# A nanobody against pyridoxamine 5'-phosphate oxidase

The target is pyridoxamine 5'-phosphate oxidase from Nocardioides.

Target sequence: MSIPVDVADLPAAVAGFEQAFLLTTPRNGERAGRVKAVSVAPVVEGGRVRLPGPGRGTVLNVQDNPEATLLFAPTDPAAHSLLVDGRAEVDGDDVVLVATSAVLHRSHA

Starting nanobody, numbered sequentially along the chain: QVQLQESGGGLVQAGGSLRLSCAVSGITSSFHFRYWYRQAPGKQRELVAIILKSGITYYADSAKGRFTISRDNTKNTVYLQMDNLKPEDTAVYYCNAQDRRTLYWGQGTQVTVSS

A model of the two together, with the target as the first chain:
Amino acid sequence: MSIPVDVADLPAAVAGFEQAFLLTTPRNGERAGRVKAVSVAPVVEGGRVRLPGPGRGTVLNVQDNPEATLLFAPTDPAAHSLLVDGRAEVDGDDVVLVATSAVLHRSHA
Amino acid sequence: QVQLQESGGGLVQAGGSLRLSCAVSGITSSFHFRYWYRQAPGKQRELVAIILKSGITYYADSAKGRFTISRDNTKNTVYLQMDNLKPEDTAVYYCNAQDRRTLYWGQGTQVTVSS
Repeated sequence: MSIPVDVADLPAAVAGFEQAFLLTTPRNGERAGRVKAVSVAPVVEGGRVRLPGPGRGTVLNVQDNPEATLLFAPTDPAAHSLLVDGRAEVDGDDVVLVATSAVLHRSHA
Repeated sequence: QVQLQESGGGLVQAGGSLRLSCAVSGITSSFHFRYWYRQAPGKQRELVAIILKSGITYYADSAKGRFTISRDNTKNTVYLQMDNLKPEDTAVYYCNAQDRRTLYWGQGTQVTVSS
């Protein structure tokens, strides 16, 4: 089940998680459509989330396709995850995700 | 030994109100997320409401406008005020707590709404 979370509430929601992954997908080239997932240490600034140094492959994916998802995964697989969708921008070696929507999600039990 | 215990359930006529409570024992730390779930006979468990440590709240569509989740951090307790109850609200109500690592479940309290 999913519950919408206001983007303005992200700082409060993110505080409940220890780990996050940035998911990017190129639209062009040999790896088109192939999701790349990397561990990240997000810095949340309101509706913007800075992702320091996520790696060159991730930066290239963002330059090709700015649609990205940030996943906050719990250690306990039965707990809720936080999924943040948005459009990503490159800032030097960093990626900045401009969040457009967020949900708390839990698998059916 | 973290334990969650719901209370305040019972039998109530349609249109009535109930206030559920969920106390936590066995730990002094607060939880980032507190939840109320319910499960009606023969149905899957469904989320009713969430409250964050900050006090921010979210509700399932079925609960909006009728139910209010709140928390008292000094008592480590979460509440569900249920107003204008309907027979379709009949279920076992469970509280949960989620910290950064672990999800904890309560035992459940029965709510029965007669027509």

Every structure and outcome here is a computed prediction, and none has been measured.

## The CDR2 and CDR3 loops

What happens when Y58G removes a side chain from the binder's CDR2? The mutant is expected to be a much weaker binder than the starting design, our first reference. Tyr58 lies along the target's Ile3, Pro4 and Val5, and hydrogen-bonds to Asp9 and the backbone of Asp6. Glycine can supply neither the ring surface nor the hydroxyl, which probably explains why the mutant cannot be placed reliably on the target.

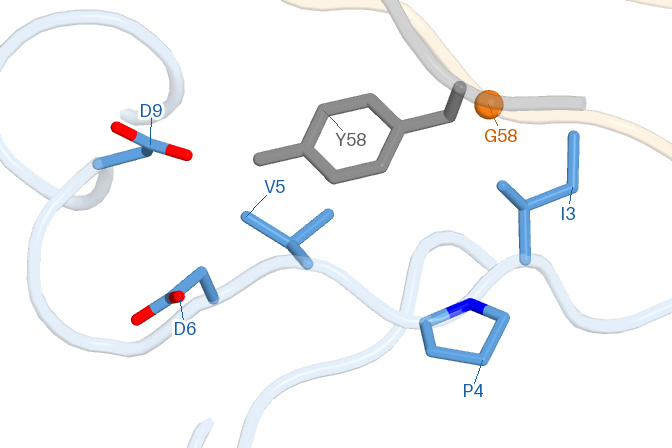
Y58G beside target Ile3, Pro4, Val5, Asp6 and Asp9, with the old side chain gray, the new residue orange and the target's residues blue. Here and below, any dashes link polar atoms that lie close in one sampled model; only those that persist from model to model count as bonds in the text.

How does L103R, in CDR3, compare with the same reference? It gives a far poorer predicted binder. Leu103 rests against the target's Ala78 and Ala79 while its backbone hydrogen-bonds to Asp76. Arginine keeps those backbone atoms, yet the modelled complex becomes uncertain. A long, charged side chain may be ill suited to a surface of small nonpolar residues.

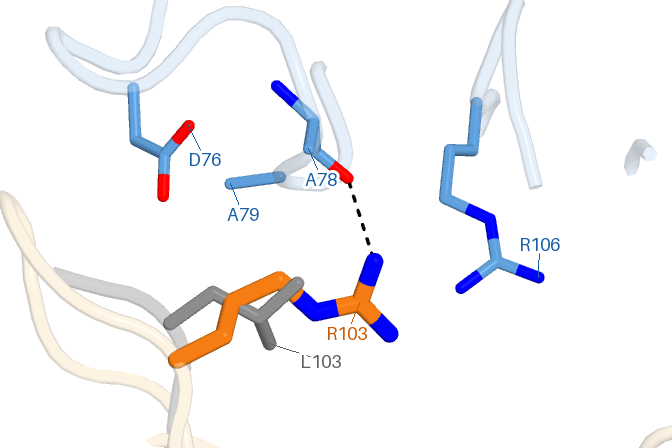
L103R with target Asp76, Ala78, Ala79 and Arg106.

What about Y58F, which takes only the hydroxyl from the binder's tyrosine? Much weaker binding is predicted, and no dependable binding arrangement emerges. Phenylalanine could still cover the target's Ile3 to Val5, but its side chain cannot hydrogen-bond to Asp9 or the Asp6 backbone. This suggests that the hydroxyl itself matters, so the reference keeps Tyr58.

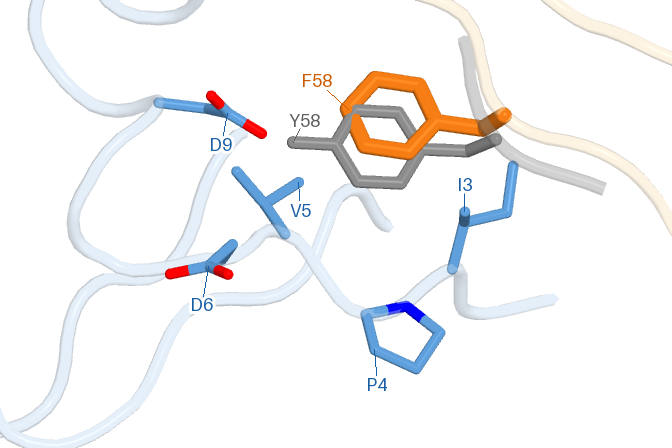
Y58F with target Ile3, Pro4, Val5, Asp6 and Asp9.

What comes of pairing I50L in CDR2 with Q98I in CDR3? The double mutant is a far poorer predicted binder and is set aside. In the reference, Ile50 touches the target's Ile3, while Gln98 lies against Ala79 and hydrogen-bonds to the backbone of His80. Isoleucine at 98 cannot make that side-chain bond, a plausible cost. However, the mutant's position on the target is unresolved, and neither mutation is tested alone.

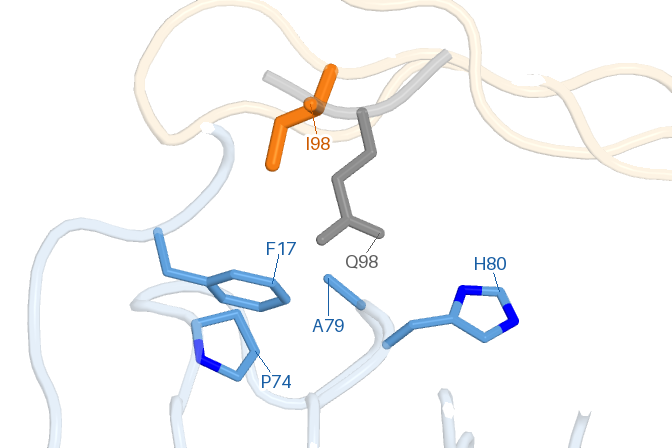
Q98I, laid onto the reference's pose, with target Phe17, Pro74, Ala79 and His80.

## Position 35 in CDR1

Where does Y35L, a smaller and nonpolar replacement in the binder's CDR1, leave the design? The mutant is expected to be a stronger binder, and it becomes the reference. Tyr35 both touches and hydrogen-bonds to the target's His80, whereas leucine keeps only the touch. Elsewhere, the binder's His32 gains a hydrogen bond to the backbone of target Ala15, and its Leu103 reaches His80. A hydrogen bond pays only if it makes up for the water its partners give up, and the one from Tyr35 may not.

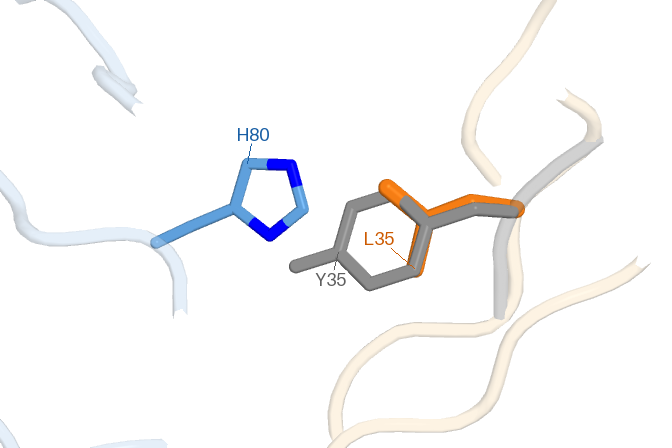
Y35L next to target His80.

And if L35F puts a ring at that position? This is a better predicted binder than the leucine mutant, so Phe35 is carried forward. It contacts the target's His80 as leucine does, and the binder's Phe33 picks up a contact with target Ala13, also seen in the starting design. Phenylalanine ranks above both leucine and tyrosine, which suggests that the site favors a broad, flat surface without a polar tip.

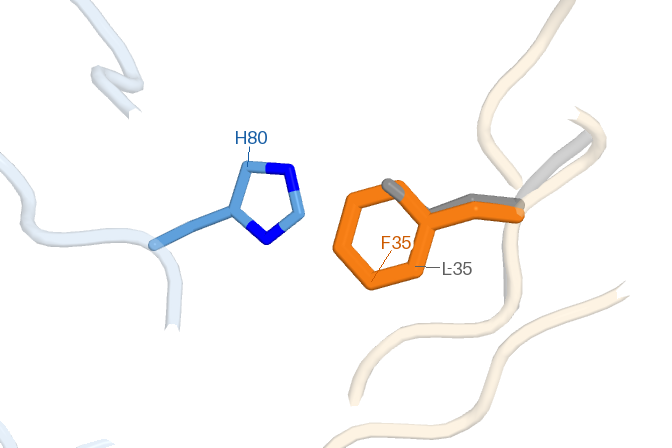
L35F next to target His80.

## CDR3 and the loops beside it

What does R100H, in the binder's CDR3, do to the Phe35 reference? Predicted binding is about the same, and the reference stays. Arg100 lies along the target's Gly16, Phe17 and Glu18 and hydrogen-bonds to the backbone of Ala15. Histidine retains only Phe17 and Glu18, and the binder's Arg101 loses touch with Glu18. These losses cost little, so the position seems not to depend on arginine's full reach.

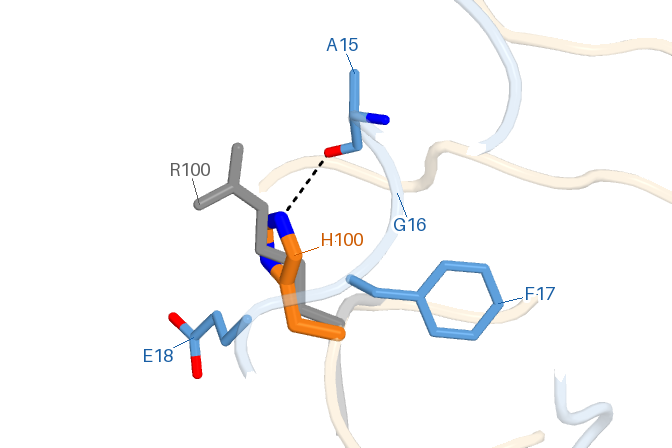
R100H with target Ala15, Gly16, Phe17 and Glu18.

How does the binder fare with H32M in CDR1 and L103R in CDR3 together? It is expected to be a much weaker binder. In the reference, His32 sits against the target's Ala15 and Gly16, and Leu103 against Ala79 and His80, with its backbone bonded to Asp76. The mutant has no trustworthy placement. Since L103R is already very costly in the starting design, this result says little about methionine at 32.

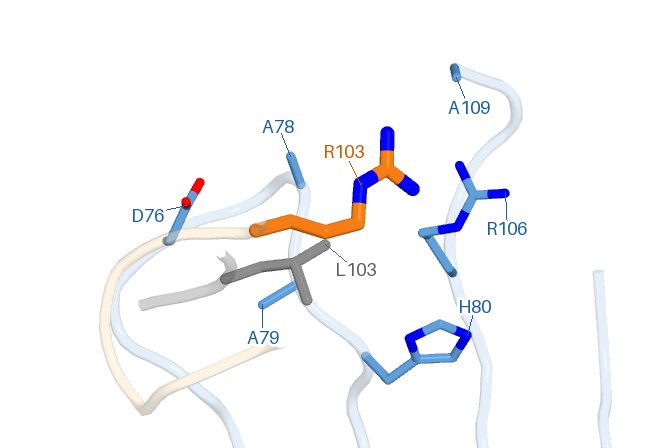
The L103R mutation of the pair, with target Asp76, Ala78, Ala79, His80, Arg106 and Ala109.

What, then, of L103R alone in the Phe35 reference? The result is a far poorer predicted binder, again without a settled complex. Arginine is therefore enough for a large loss, with no change at 32. It replaces leucine's compact fit against the target's Ala79 and His80, and its positive charge might also be unwelcome near the target's Arg106. Leu103 stays.

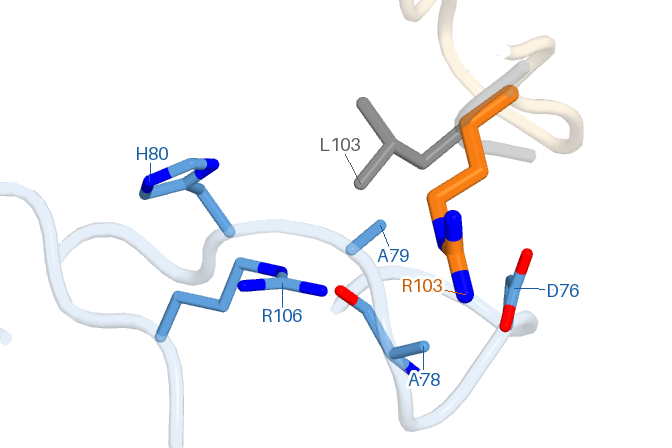
L103R with target Asp76, Ala78, Ala79, His80 and Arg106.

What follows when I50L in CDR2 is combined with R100K in CDR3? This mutant is expected to be a stronger binder, and both mutations enter the reference. Lysine keeps arginine's contacts with the target's Gly16, Phe17 and Glu18, and its positive charge, but gives up the hydrogen bond to Ala15. Where Ile50 rests on target Ile3, Leu50 only grazes Ile3 and Leu104, and the binder's Phe35 now reaches Ile3.

The contacts do not clearly explain the gain, and neither mutation can take the credit alone. Leu50 is evidently acceptable here, which hints that Q98I is the costly half of the earlier pair.

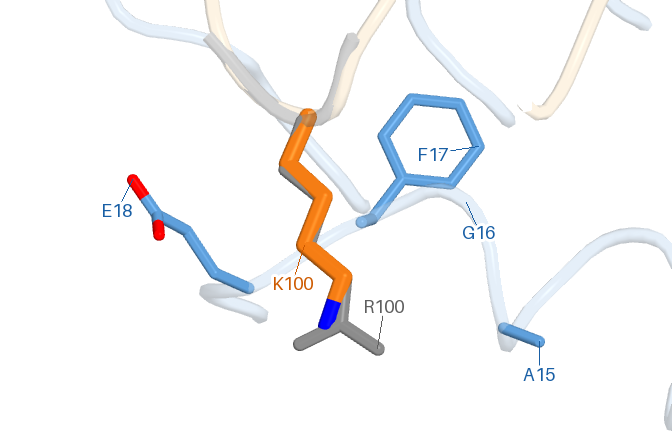
The R100K mutation of the pair, with target Ala15, Gly16, Phe17 and Glu18.

## Positions 33, 35, 50 and 98

How does F33Q, trading a ring for an amide in the binder's CDR1, compare with this reference? It is a far poorer predicted binder. Phe33 fits against the target's Ala13, Gly16, Phe17 and Leu104, a nonpolar patch formed by a helix, a loop and a strand. Glutamine merely brushes Ala13, Gly16 and Phe17 and misses Leu104, while the binder's Phe35 loses target Ile3. A slimmer, polar side chain probably leaves the patch poorly covered.

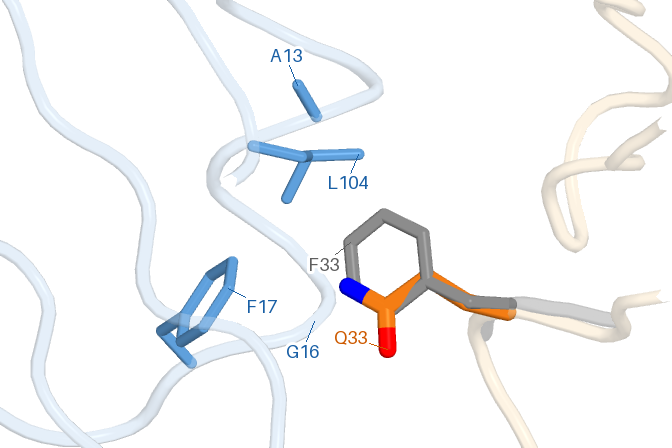
F33Q with target Ala13, Gly16, Phe17 and Leu104.

What if F35H swaps one ring for another in CDR1? The mutant is expected to be a much weaker binder, and how it would sit on the target is unclear. Phe35 spans the target's Ile3 and His80. Histidine is flat too, but smaller and more polar. Together with the tyrosine and leucine results, this suggests that nonpolar character counts for more here than having a ring.

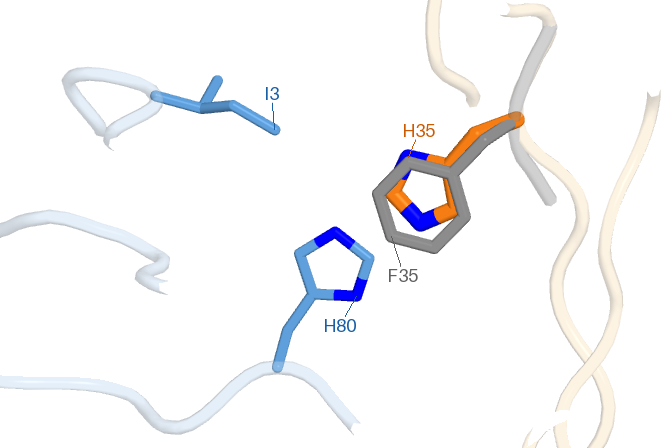
F35H, laid onto the reference's pose, with target Ile3 and His80.

What is the effect of Q98H in the binder's CDR3? A far poorer predicted binder results. In the current reference, Gln98 touches the target's Ala79 and His80 and hydrogen-bonds to both the backbone and side chain of His80. Histidine keeps only Ala79. The binder's Leu103 also loses His80, although its Leu50 settles more closely on target Ile3. Histidine can form hydrogen bonds, but its rigid ring apparently cannot put them where glutamine's amide does.

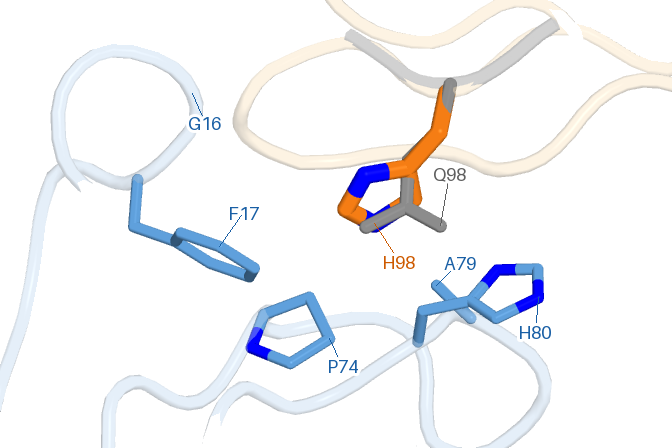
Q98H with target Gly16, Phe17, Pro74, Ala79 and His80.

How does the binder respond to F33E, an acidic residue in CDR1? It is expected to be a much weaker binder, with no credible model of the complex. The target's Ala13, Gly16, Phe17 and Leu104, which Phe33 covers, offer no positive charge to offset stripping water from a carboxylate. Neutral glutamine also fares badly, so losing the hydrophobic ring may be the shared cause.

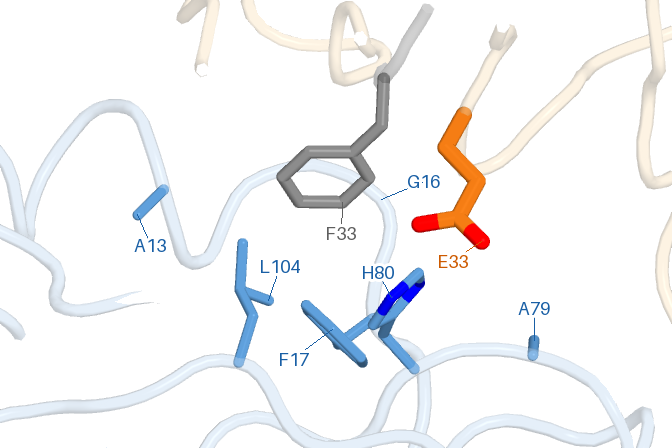
F33E with target Ala13, Gly16, Phe17, Ala79, His80 and Leu104.

What happens when F35T shrinks one binder side chain while L50W enlarges another? The pair makes a far poorer predicted binder. Threonine loses the target's Ile3 and scarcely reaches His80, while tryptophan leans on Leu104 and leaves Ile3. The binder's Phe33 and Leu52 both lose target Ala13, and its Tyr58 loses the hydrogen bond to the Asp6 backbone. The redistributed bulk seems to unsettle neighboring contacts, though the two mutations' effects cannot be separated.

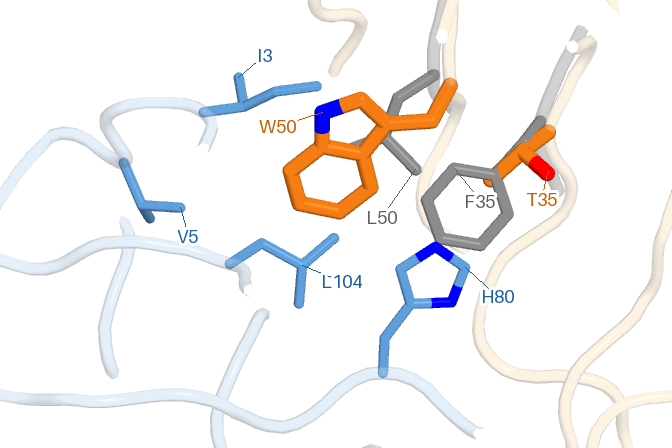
L50W and F35T with target Ile3, Val5, His80 and Leu104.

And what of Q98R, a longer, charged side chain in the binder's CDR3? Binding is predicted to be much weaker, and the mutant's placement is uncertain. Arginine donates hydrogen bonds readily, but it probably cannot reproduce the close fit of Gln98 against the target's Ala79 and His80. The reference keeps its glutamine.

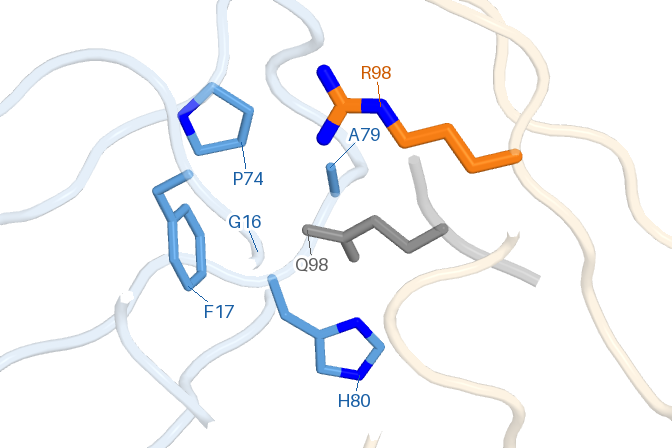
Q98R, laid onto the reference's pose, with target Gly16, Phe17, Pro74, Ala79 and His80.

## The interface as a whole

The best design carries Y35F, I50L and R100K. It is expected to be a much stronger binder than the starting nanobody, and its interface is modelled with confidence.

Its sequence: QVQLQESGGGLVQAGGSLRLSCAVSGITSSFHFRFWYRQAPGKQRELVALILKSGITYYADSAKGRFTISRDNTKNTVYLQMDNLKPEDTAVYYCNAQDKRTLYWGQGTQVTVSS

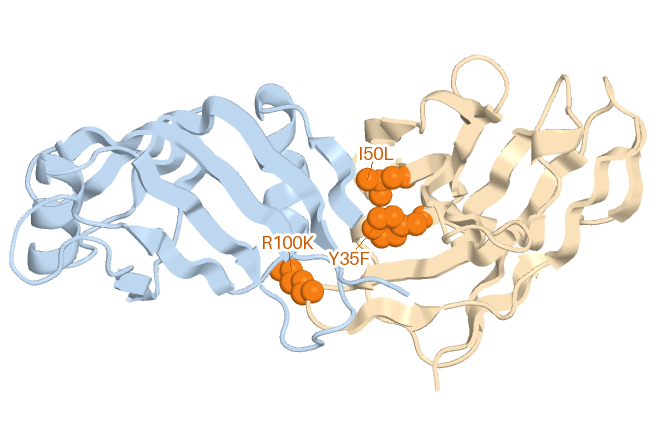
The final complex, with the target pale blue, the binder pale orange and the side chains that differ from the start as orange spheres.

The predictions favor a binder with nonpolar cover at three places: Phe33 over the target's Ala13, Gly16, Phe17 and Leu104; Phe35 between target Ile3 and His80; and Leu103 against target Ala79 and His80. They also favor precisely placed polar groups: the hydroxyl of the binder's Tyr58 for target Asp9 and the Asp6 backbone, and the amide of its Gln98 for target His80.

Binder position 100 is more forgiving, accepting arginine, histidine or, alongside Leu50, lysine. The binder's Tyr37 hydrogen-bonds to target His80, and its Arg101 forms a salt bridge with target Glu18, but neither is tested by mutation.

The predictions argue against polar or charged replacements at binder positions 33 and 35, arginine at 103, and loss of the hydroxyl at 58. They also disfavor histidine or arginine at 98, probably isoleucine there too, and the pairing of Thr35 with Trp50.